Substitutions in an antibody Fv against a Hyphomicrobiales DNA-binding protein

An arginine on a helix of the target, a DNA-binding protein from Hyphomicrobiales, sat where the heavy chain (HC) and light chain (LC) of an antibody Fv could both reach it.

Target sequence: MSETQKLLREIEEFVRVSPMSETTFGRKAVNDGKLVPRLRAGGSVTLEKAADIRRFIAANAATVAGHSPAVSANRDAEITGGAA

Starting Fv: VH: EVKLQQSGAELVKPGASVKLSCTASGFSVTDHIMHWVKQRPGQGLEWIGRIYAKFGSIKYDPKFQGKATITVDMYSNIAYLRLTSLTSEDTAVYYCGREEFRLPGDLWGAGTTVTVSS VL: DIELTQSPSSVPVTLGESVSISCRSSTSLLDENGRQRLYWFLQRPGQSPQLLIYYASNRYSGVSDRFSGSGSGTDFTLRISRVEAGDFGVYYCLQAIKRSDTFGSGTKLEIK

Structure prediction before any mutation:
């Protein structure tokens, strides 16, 4: 998988669970509402823009995650299932 | 080998809670959306919800808000479904499913039967 | 919320025949990239569901070319050519166009 294909997959995975459209993503991340279609068509971005895109994902993932207590790395936080 | 191993059948009393597990092998539960699906005897599939642990994102069908809680344990690579205040309506087979790159349900567990009986 | 209506609810079919089943959505499943976020699954008796068709018309890996999906927007069809014994079971459509996912009500394919 090319570096561009890896980046595109990261974007699409994020947008899948975000209220943000692909157009809005491109506009807010790198001021380019056609970012995602261009990457699908085989376009590329500079290393600087790829880093900006990844920082945007990280910043917005933290915002989404801040209100979702469903993920645990701590086994003691699991809720015990009932059994008769 | 890439698979999902679901926990064994549960026989539980009304009013109790149960926690079902879905252990992933060959991939990380944090790198994929994990789905939970309910099927009552002789009835169709009902989507319960999903979790994408990579982004801390969870979504439930409104019918299951307050009934179901979906979690993951990244250390053990297990996805969980907790069901509370069990009634006879909760008697069903519960499936976990993986979503590989926008392919919901490309991999499924074998299902866990929950029977709610007094 | 998006509702999916499948028809017919069941259909008896003779081996070797072709059959079409329908899934209709309460809203368009077309995303901004022109992809139809509609999927088809088969659940054989006593088994977990299995993915057949993604994006309305693409066959999943290993799925026989006797299965073909079509449609766009709100109206979708799964066609099964030359039905074999292994094709019987319940067929479900699923929408995944961003918010909650929803399964259709199911269409049971029965061998006459």
């Amino acid at each position: 998988m090319s570096e561009t294909q890896k980046l595109l997959r990261e974007i699409e995975e994020f947008v899948r669970v975000s209220p943000m459209s692909e157009t809005t993503f491109g506009r807010k991340a790198v001021n380019d509402g056609k970012l995602v279609p261009r990457l699908r068509a085989g376009g590329s971005v500079t290393l600087e823009k790829a880093a900006d895109i990844r920082r945007f994902i990280a910043a917005n993932a933290a915002t989404v995650a801040g209100h979702s207590p469903a993920v645990s790395a701590n086994r003691d936080a699991e809720i015990t299932g009932g059994a008769a | 080998e890439v698979k999902l191993q679901q926990s064994g059948a549960e026989l539980v009393k009304p009013g109790a809670s149960v926690k079902l597990s879905c252990t992933a092998s060959g991939f990380s539960v944090t790198d994929h959306i994990m789905h939970w699906v309910k099927q009552r005897p002789g009835q169709g599939l009902e989507w319960i919800g999903r979790i994408y642990a990579k982004f801390g994102s969870i979504k439930y069908d409104p019918k299951f808000q307050g009934k179901a809680t979906i979690t993951v344990d990244m250390y053990s690579n297990i996805a969980y479904l907790r069901l509370t205040s069990l009634t006879s309506e909760d008697t069903a087979v519960y499936y976990c499913g993986r979503e590989e790159f926008r392919l919901p349900g490309d991999l499924w567990g074998a299902g866990t039967t929950v029977t709610v009986s007094s | 919320d998006i509702e999916l209506t499948q028809s017919p609810s069941s259909v008896p079919v003779t081996l070797g025949e072709s059959v079409s089943i329908s899934c209709r959505s309460s809203t368009s499943l077309l995303d901004e990239n022109g992809r139809q976020r509609l999927y088809w699954f088969l659940q054989r008796p006593g088994q977990s569901p299995q993915l057949l068709i993604y994006y309305a018309s693409n066959r999943y890996s290993g799925v026989s070319d006797r299965f073909s999906g079509s449609g766009s927007g709100t109206d979708f069809t799964l066609r099964i050519s030359r039905v074999e014994a292994g094709d019987f079971g319940v067929y479900y459509c699923l929408q995944a166009i961003k918010r909650s996912d929803t399964f259709g009500s199911g269409t049971k394919l029965e061998i006459k």

Every structure and outcome here came from computation, and none was measured in an experiment. Antibody residues are marked HC or LC and numbered sequentially along each chain; unmarked residues belong to the target.

That arginine, Arg16, began in salt bridges with HC Glu99 and LC Asp101. Nearby, Glu13 paired with HC Lys54 and Arg9 with HC Glu100, while Phe14, Val17 and Ile57 offered a hydrophobic surface to HC Phe55. Each mutant was compared with the parent sequence, meaning the best design up to that point.

The first mutant combined HC Y52F, A53L and S57A in CDR-H2 and was predicted to improve binding. HC Phe52 still lay against Glu13 and Val17, although the tyrosine's hydrogen bond to Glu13 was gone. HC Ala57 stayed on Val17, and the longer HC Leu53 reached Ile79 as the pose shifted. Shedding hydroxyls beside a valine may have suited that nonpolar surface, but no substitution was tested alone. All three were carried forward.

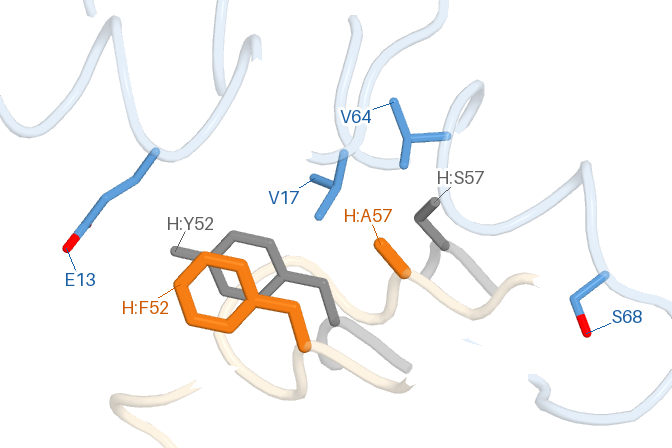
HC Y52F and S57A near target Glu13 and Val17, with old side chains in gray, new ones in orange and target residues in blue. Each close-up shows one of several predicted models, with close polar atoms joined by dashes; the description keeps to bonds found in a majority of the models.

LC D101E, in CDR-L3, left predicted binding about the same. Glutamate reaches one methylene farther than aspartate, and the pose adjusted, but the salt bridge to Arg16 survived. Either acid appeared to serve, and the parent sequence was kept.

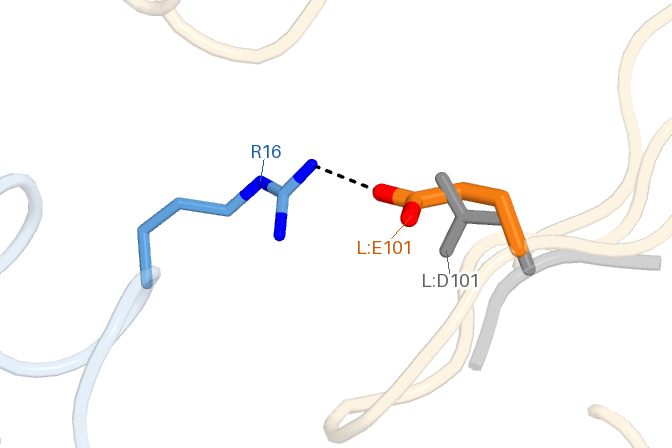
LC D101E beside target Arg16.

For HC R102K, in CDR-H3, the predicted effect was positive. In the parent sequence, HC Arg102 formed a salt bridge with Glu12 while lying near the like charge of Arg40. Lysine retained both features and also packed against Glu12, so its slimmer tip may have fitted the site better. This mutant became the parent sequence.

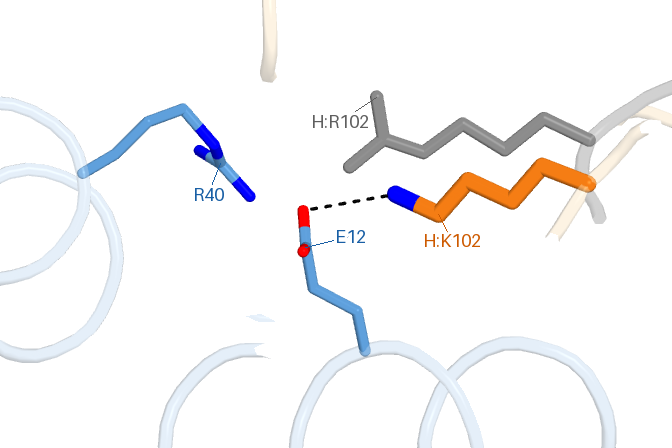
HC R102K with target Glu12 and Arg40.

HC K54N was predicted to impair binding severely. The lysine in CDR-H2 had formed a salt bridge with Glu13, which the shorter, neutral asparagine could not reproduce. The mutant could not be placed reliably on the target, so its contacts were unknown, but this lone substitution suggested that the charge pair was an anchor. It was discarded.

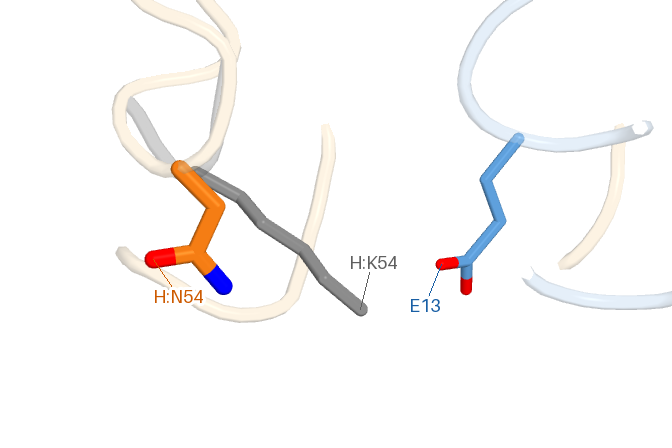
HC K54N overlaid on the parent's pose, next to target Glu13.

Together, HC F101H, LC Q36N and LC Y60F were computed to be neutral. In CDR-H3, HC Phe101 had rested on Arg9, Glu12 and Glu13. Histidine gave up the Glu13 contact and added a hydrogen bond to Glu12, perhaps an even trade. Neither LC position touched the target consistently before or after, and the parent sequence stood.

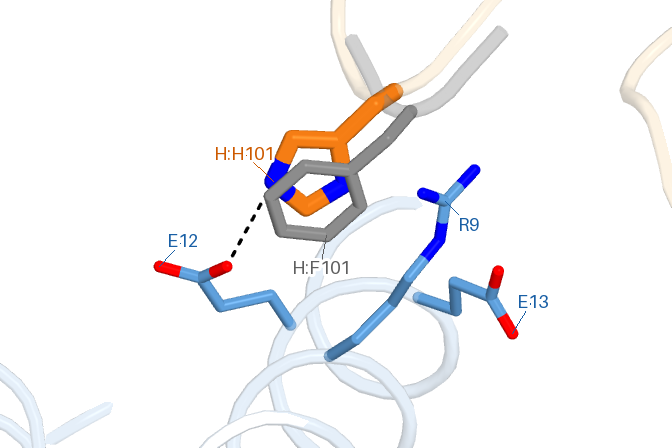
HC F101H among target Arg9, Glu12 and Glu13.

The pairing of HC I33K with HC F55P was computed to be strongly unfavorable. HC Ile33, in CDR-H1, had contacted Val17, and HC Phe55 had lain across Glu13, Phe14, Ile57 and Ala61. No dependable pose emerged for the mutant, which was dropped. A charge beside Val17, the loss of the aromatic ring or proline's constraint on the loop could each have been responsible.

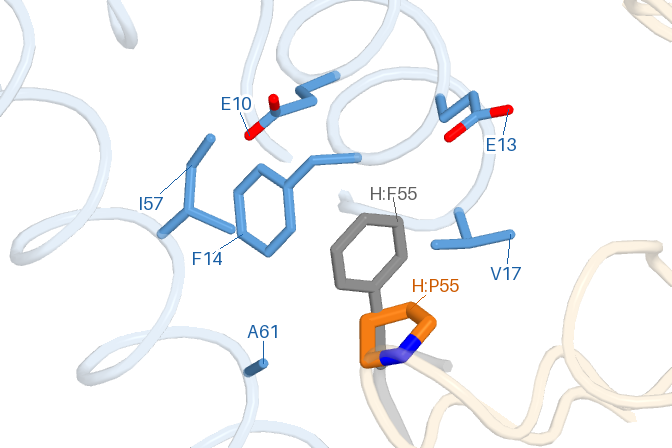
HC F55P superimposed on the parent's pose, with target Glu13, Phe14, Val17, Ile57 and Ala61.

A mutant carrying HC R50E, HC K54N and LC K98M was predicted to diminish binding greatly. HC Arg50 had sat near Arg16, where an acid might in principle have relieved repulsion, and LC Lys98 had only grazed the stretch around Ser18. The new contacts could not be modelled with confidence. Since HC K54N had been so damaging alone, it was a sufficient explanation, and its companions could not be judged. None was kept.

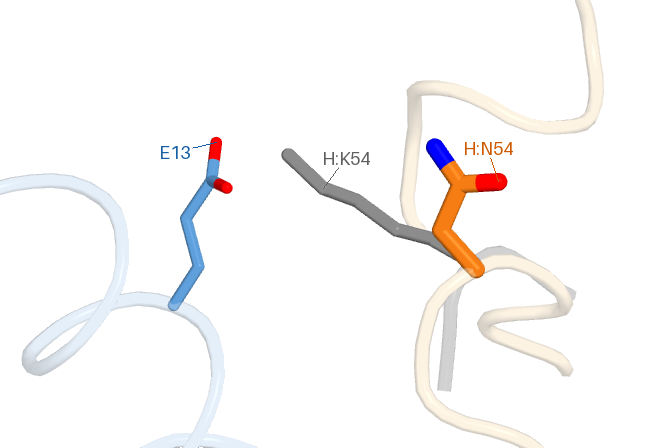
HC K54N from the triple mutant, laid onto the parent's pose by target Glu13.

HC F101H, HC P104V and LC D101E were jointly predicted to boost binding. HC His101 again hydrogen-bonded to Glu12, and LC Glu101 held the salt bridge to Arg16. HC Val104 brushed Arg16, whereas the proline had made no stable contact. The histidine and glutamate had each appeared in neutral mutants, so replacing the proline may have let CDR-H3 settle differently, though a combined effect was also possible. All three entered the parent sequence.

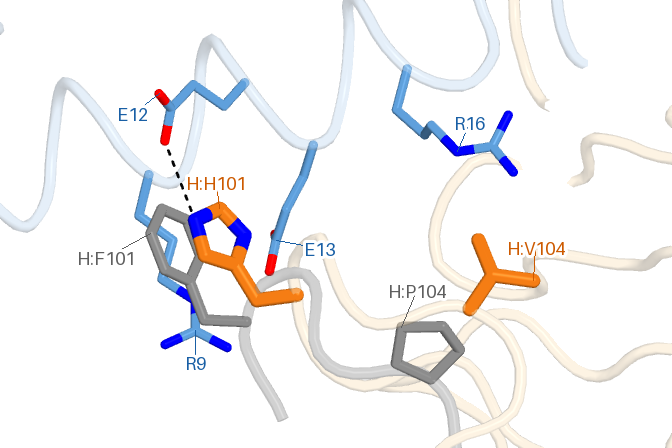
HC F101H and P104V with target Arg9, Glu12, Glu13 and Arg16.

The predicted effect of LC E101L was negative. Leucine could not form the glutamate's salt bridge and made only glancing contact with Arg16. In the altered pose, HC Ile33 also came away from Arg16, and new packing by HC Arg50 and LC Arg99 on Val17 apparently did not compensate. The result pointed to a need for negative charge here, and the glutamate stayed.

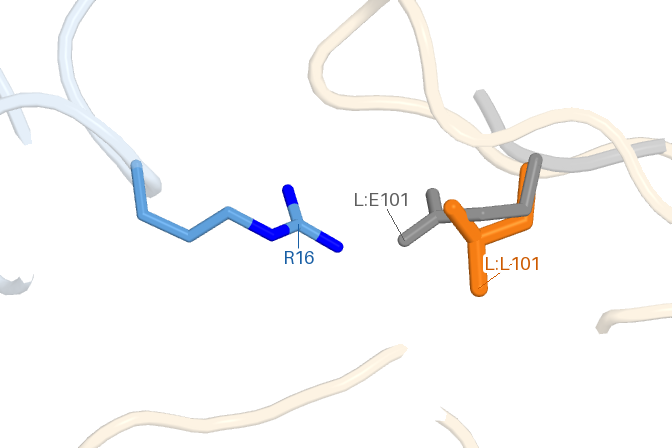
LC E101L next to target Arg16.

HC F55Y with LC N33D made no appreciable difference to predicted binding. The tyrosine covered Glu13, Phe14, Val17 and Ile57 just as phenylalanine had. In CDR-L1, LC Asp33 lost the asparagine's hydrogen bonds to Glu22 and Arg40 and brought a like charge near Glu22, while LC Glu32 let go of Thr23. The contacts did not explain why these losses cost so little. The parent sequence was unchanged.

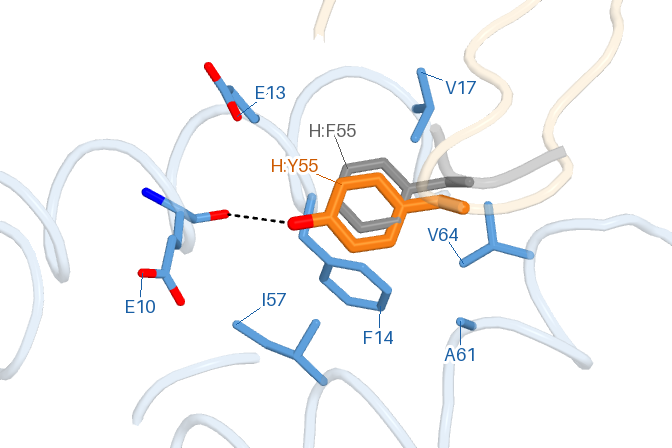
HC F55Y against target Glu13, Phe14, Val17 and Ile57.

LC R35D and R99Q were computed to be favorable as a pair. LC Arg35, in CDR-L1, had pressed against Arg40 despite their shared charge, whereas the aspartate made no lasting contact. In CDR-L3, LC Gln99 packed against Ser18 and Pro19 and hydrogen-bonded to the Ser18 backbone, where the arginine had had no steady hold. Neighboring LC Lys98 lost its bonds to the backbone of Val15 and Ser18. Reduced repulsion, the new loop contact or both may have helped, and both substitutions were adopted.

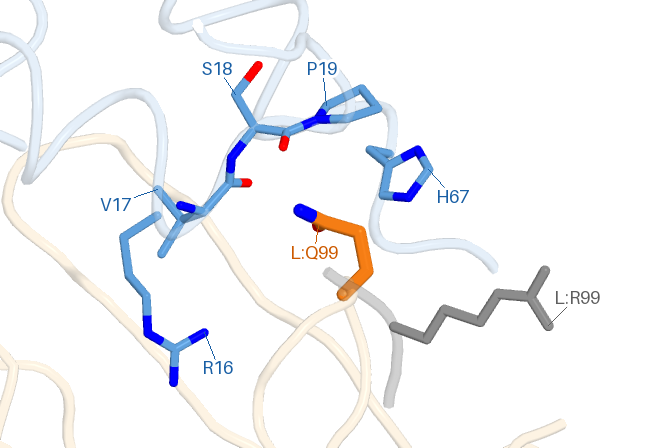
LC R99Q near target Ser18 and Pro19, with the old binder laid onto the new pose.

Combining HC K54Y, F55Y and E99V had a strongly negative predicted effect. The substitutions removed the charges that had paired HC Lys54 with Glu13 and HC Glu99 with Arg16, and the resulting pose was too uncertain to interpret. HC F55Y had been tolerated in an earlier mutant, making the lost salt bridges the likelier cause. The mutant was set aside.

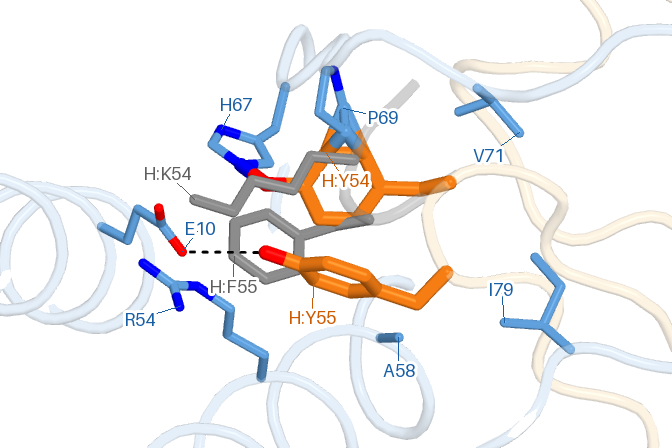
HC F55Y and K54Y, shown with target residues including Glu10, Arg54, Ala58 and His67.

HC K102P was predicted to diminish binding. By this stage the lysine only skimmed Glu12, and proline made no consistent contact, so little was lost directly. However, adjacent HC His101 lost its packing on Arg9 and its hydrogen bond to Glu12. Proline restricts the backbone and may have pulled its neighbor out of position. The lysine was retained.

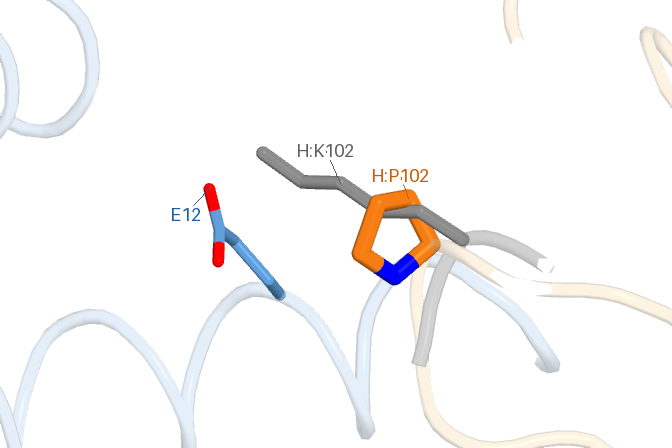
HC K102P beside target Glu12.

The mutant with HC G56S, A57N and E99T was computed to be highly unfavorable. HC Gly56 had lightly touched Ala65, HC Ala57 had sat on Val17, and HC Glu99 had paired with Arg16. No trustworthy pose was obtained, and the parent sequence was kept. Larger residues may have crowded CDR-H2, and threonine could not supply the charge for Arg16. Replacing HC Glu99 had again accompanied a large predicted loss, although never in isolation.

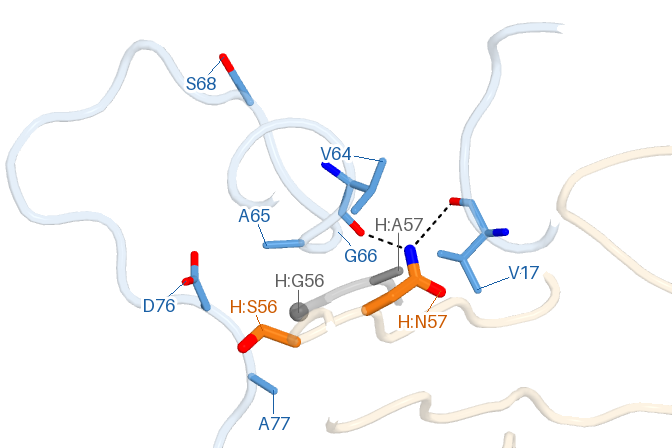
HC A57N and G56S with target Val17, Val64, Ala65 and Ser68.

LC A96Y together with LC E101D was predicted to impair binding. The alanine in CDR-L3 had scarcely reached Arg16; tyrosine packed against it, and aspartate preserved the salt bridge. The pose moved, bringing HC Lys102 near the like charge of Arg40. Because the two acids had seemed interchangeable in an earlier parent sequence, the bulky ring was a plausible cause, though acid length might have mattered more by now. Neither substitution was taken up.

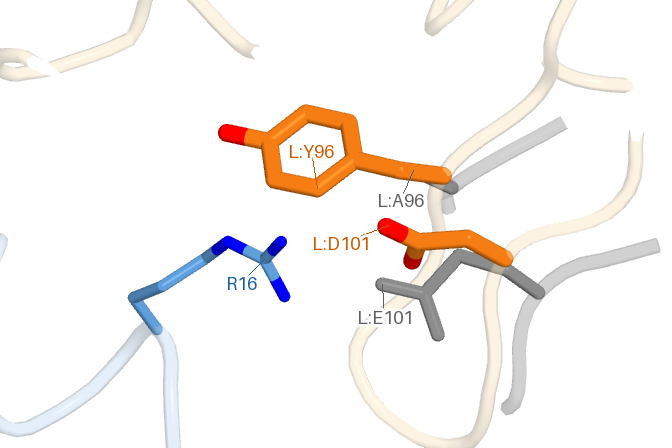
LC A96Y and E101D around target Arg16.

For LC E32Y and N33H, the predicted effect was negative. LC Glu32 had hydrogen-bonded to Thr23 and to the backbone of Glu22 and Thr23, whereas tyrosine merely leaned on Ser21. LC His33 maintained the asparagine's hold on Arg40 but lost its bond to Glu22. This edge of the site seemed to prefer polar contacts to ring packing, although similar bonds had been lost without penalty in the LC N33D mutant. The parent sequence remained.

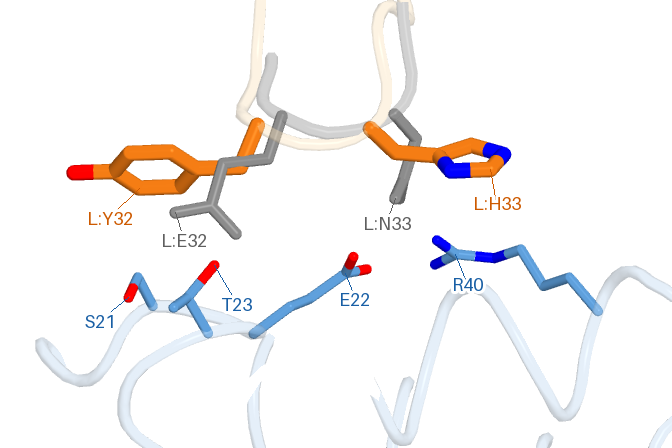
LC E32Y and N33H facing target Ser21, Glu22, Thr23 and Arg40.

With HC L53F, predicted binding was essentially unchanged. The leucine no longer had a stable partner, and phenylalanine only brushed Asn74 and Arg75 near the target's C-terminus. The position appeared peripheral in this pose, and leucine was kept.

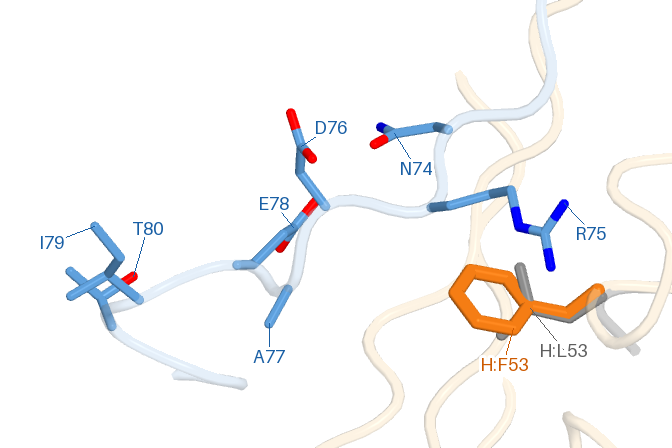
HC L53F alongside the target segment from Asn74 to Thr80.

HC F52L, F55M and K59R were computed to be unfavorable in combination. HC Leu52 preserved the contacts with Glu13 and Val17, but HC Met55 held only Glu13 and Phe14, losing Val17 and Ile57. HC Arg59 lacked the lysine's faint contact with Ser68. A flexible methionine probably covered the hydrophobic patch less well than a ring, though its effect was not isolated. The mutant was not carried forward.

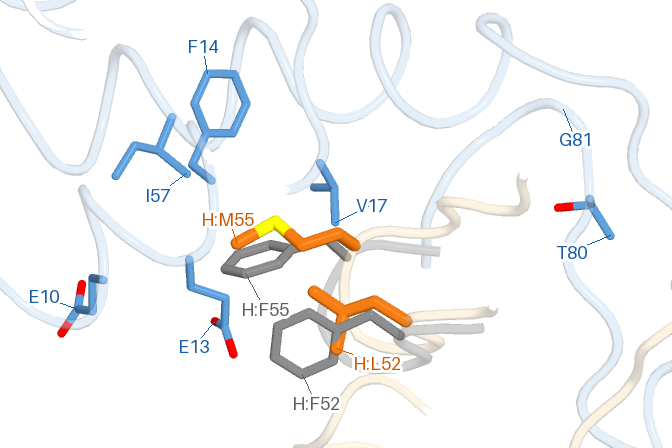
HC F55M and F52L with target Glu13, Phe14, Val17 and Ile57.

The best design overall carried HC Y52F, A53L, S57A, F101H, R102K and P104V, with LC R35D, R99Q and D101E. It was predicted to bind far better than the starting Fv, and its interface was modelled with moderate confidence.

Final Fv: VH: EVKLQQSGAELVKPGASVKLSCTASGFSVTDHIMHWVKQRPGQGLEWIGRIFLKFGAIKYDPKFQGKATITVDMYSNIAYLRLTSLTSEDTAVYYCGREEHKLVGDLWGAGTTVTVSS VL: DIELTQSPSSVPVTLGESVSISCRSSTSLLDENGDQRLYWFLQRPGQSPQLLIYYASNRYSGVSDRFSGSGSGTDFTLRISRVEAGDFGVYYCLQAIKQSETFGSGTKLEIK

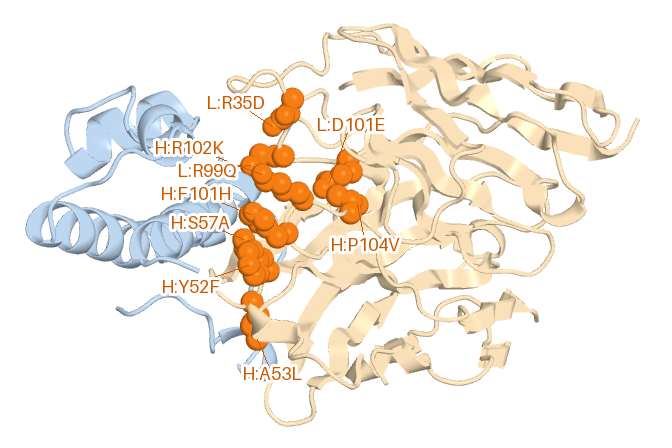
The whole final complex, with the target in pale blue, the binder in pale orange and side chains that differ from the start as orange spheres.

The predictions favored a binder that matched the charges along the target's helix. The clearest evidence was for lysine at HC 54, opposite Glu13, and an acid at LC 101, opposite Arg16. HC Glu99 probably mattered at Arg16 too, while the pairing of HC Glu100 with Arg9 was never tested. Around Phe14, Val17 and Ile57, the favored surface was nonpolar: an aromatic ring at HC 55, supported by HC Ile33, HC Phe52 and a small HC Ala57.

At the margins, the predictions favored lysine at HC 102 and, less certainly, hydrogen-bonding side chains: HC His101 at Glu12, LC Gln99 at Ser18, and LC Glu32 and LC Asn33 around Glu22 and Thr23. They argued against neutralizing the partners of Glu13 or Arg16 and against proline at HC 102. On the weaker evidence of combined substitutions, they also disfavored removing the ring at HC 55, adding bulk at LC 32 or LC 96, and leaving an arginine at LC 35 against Arg40.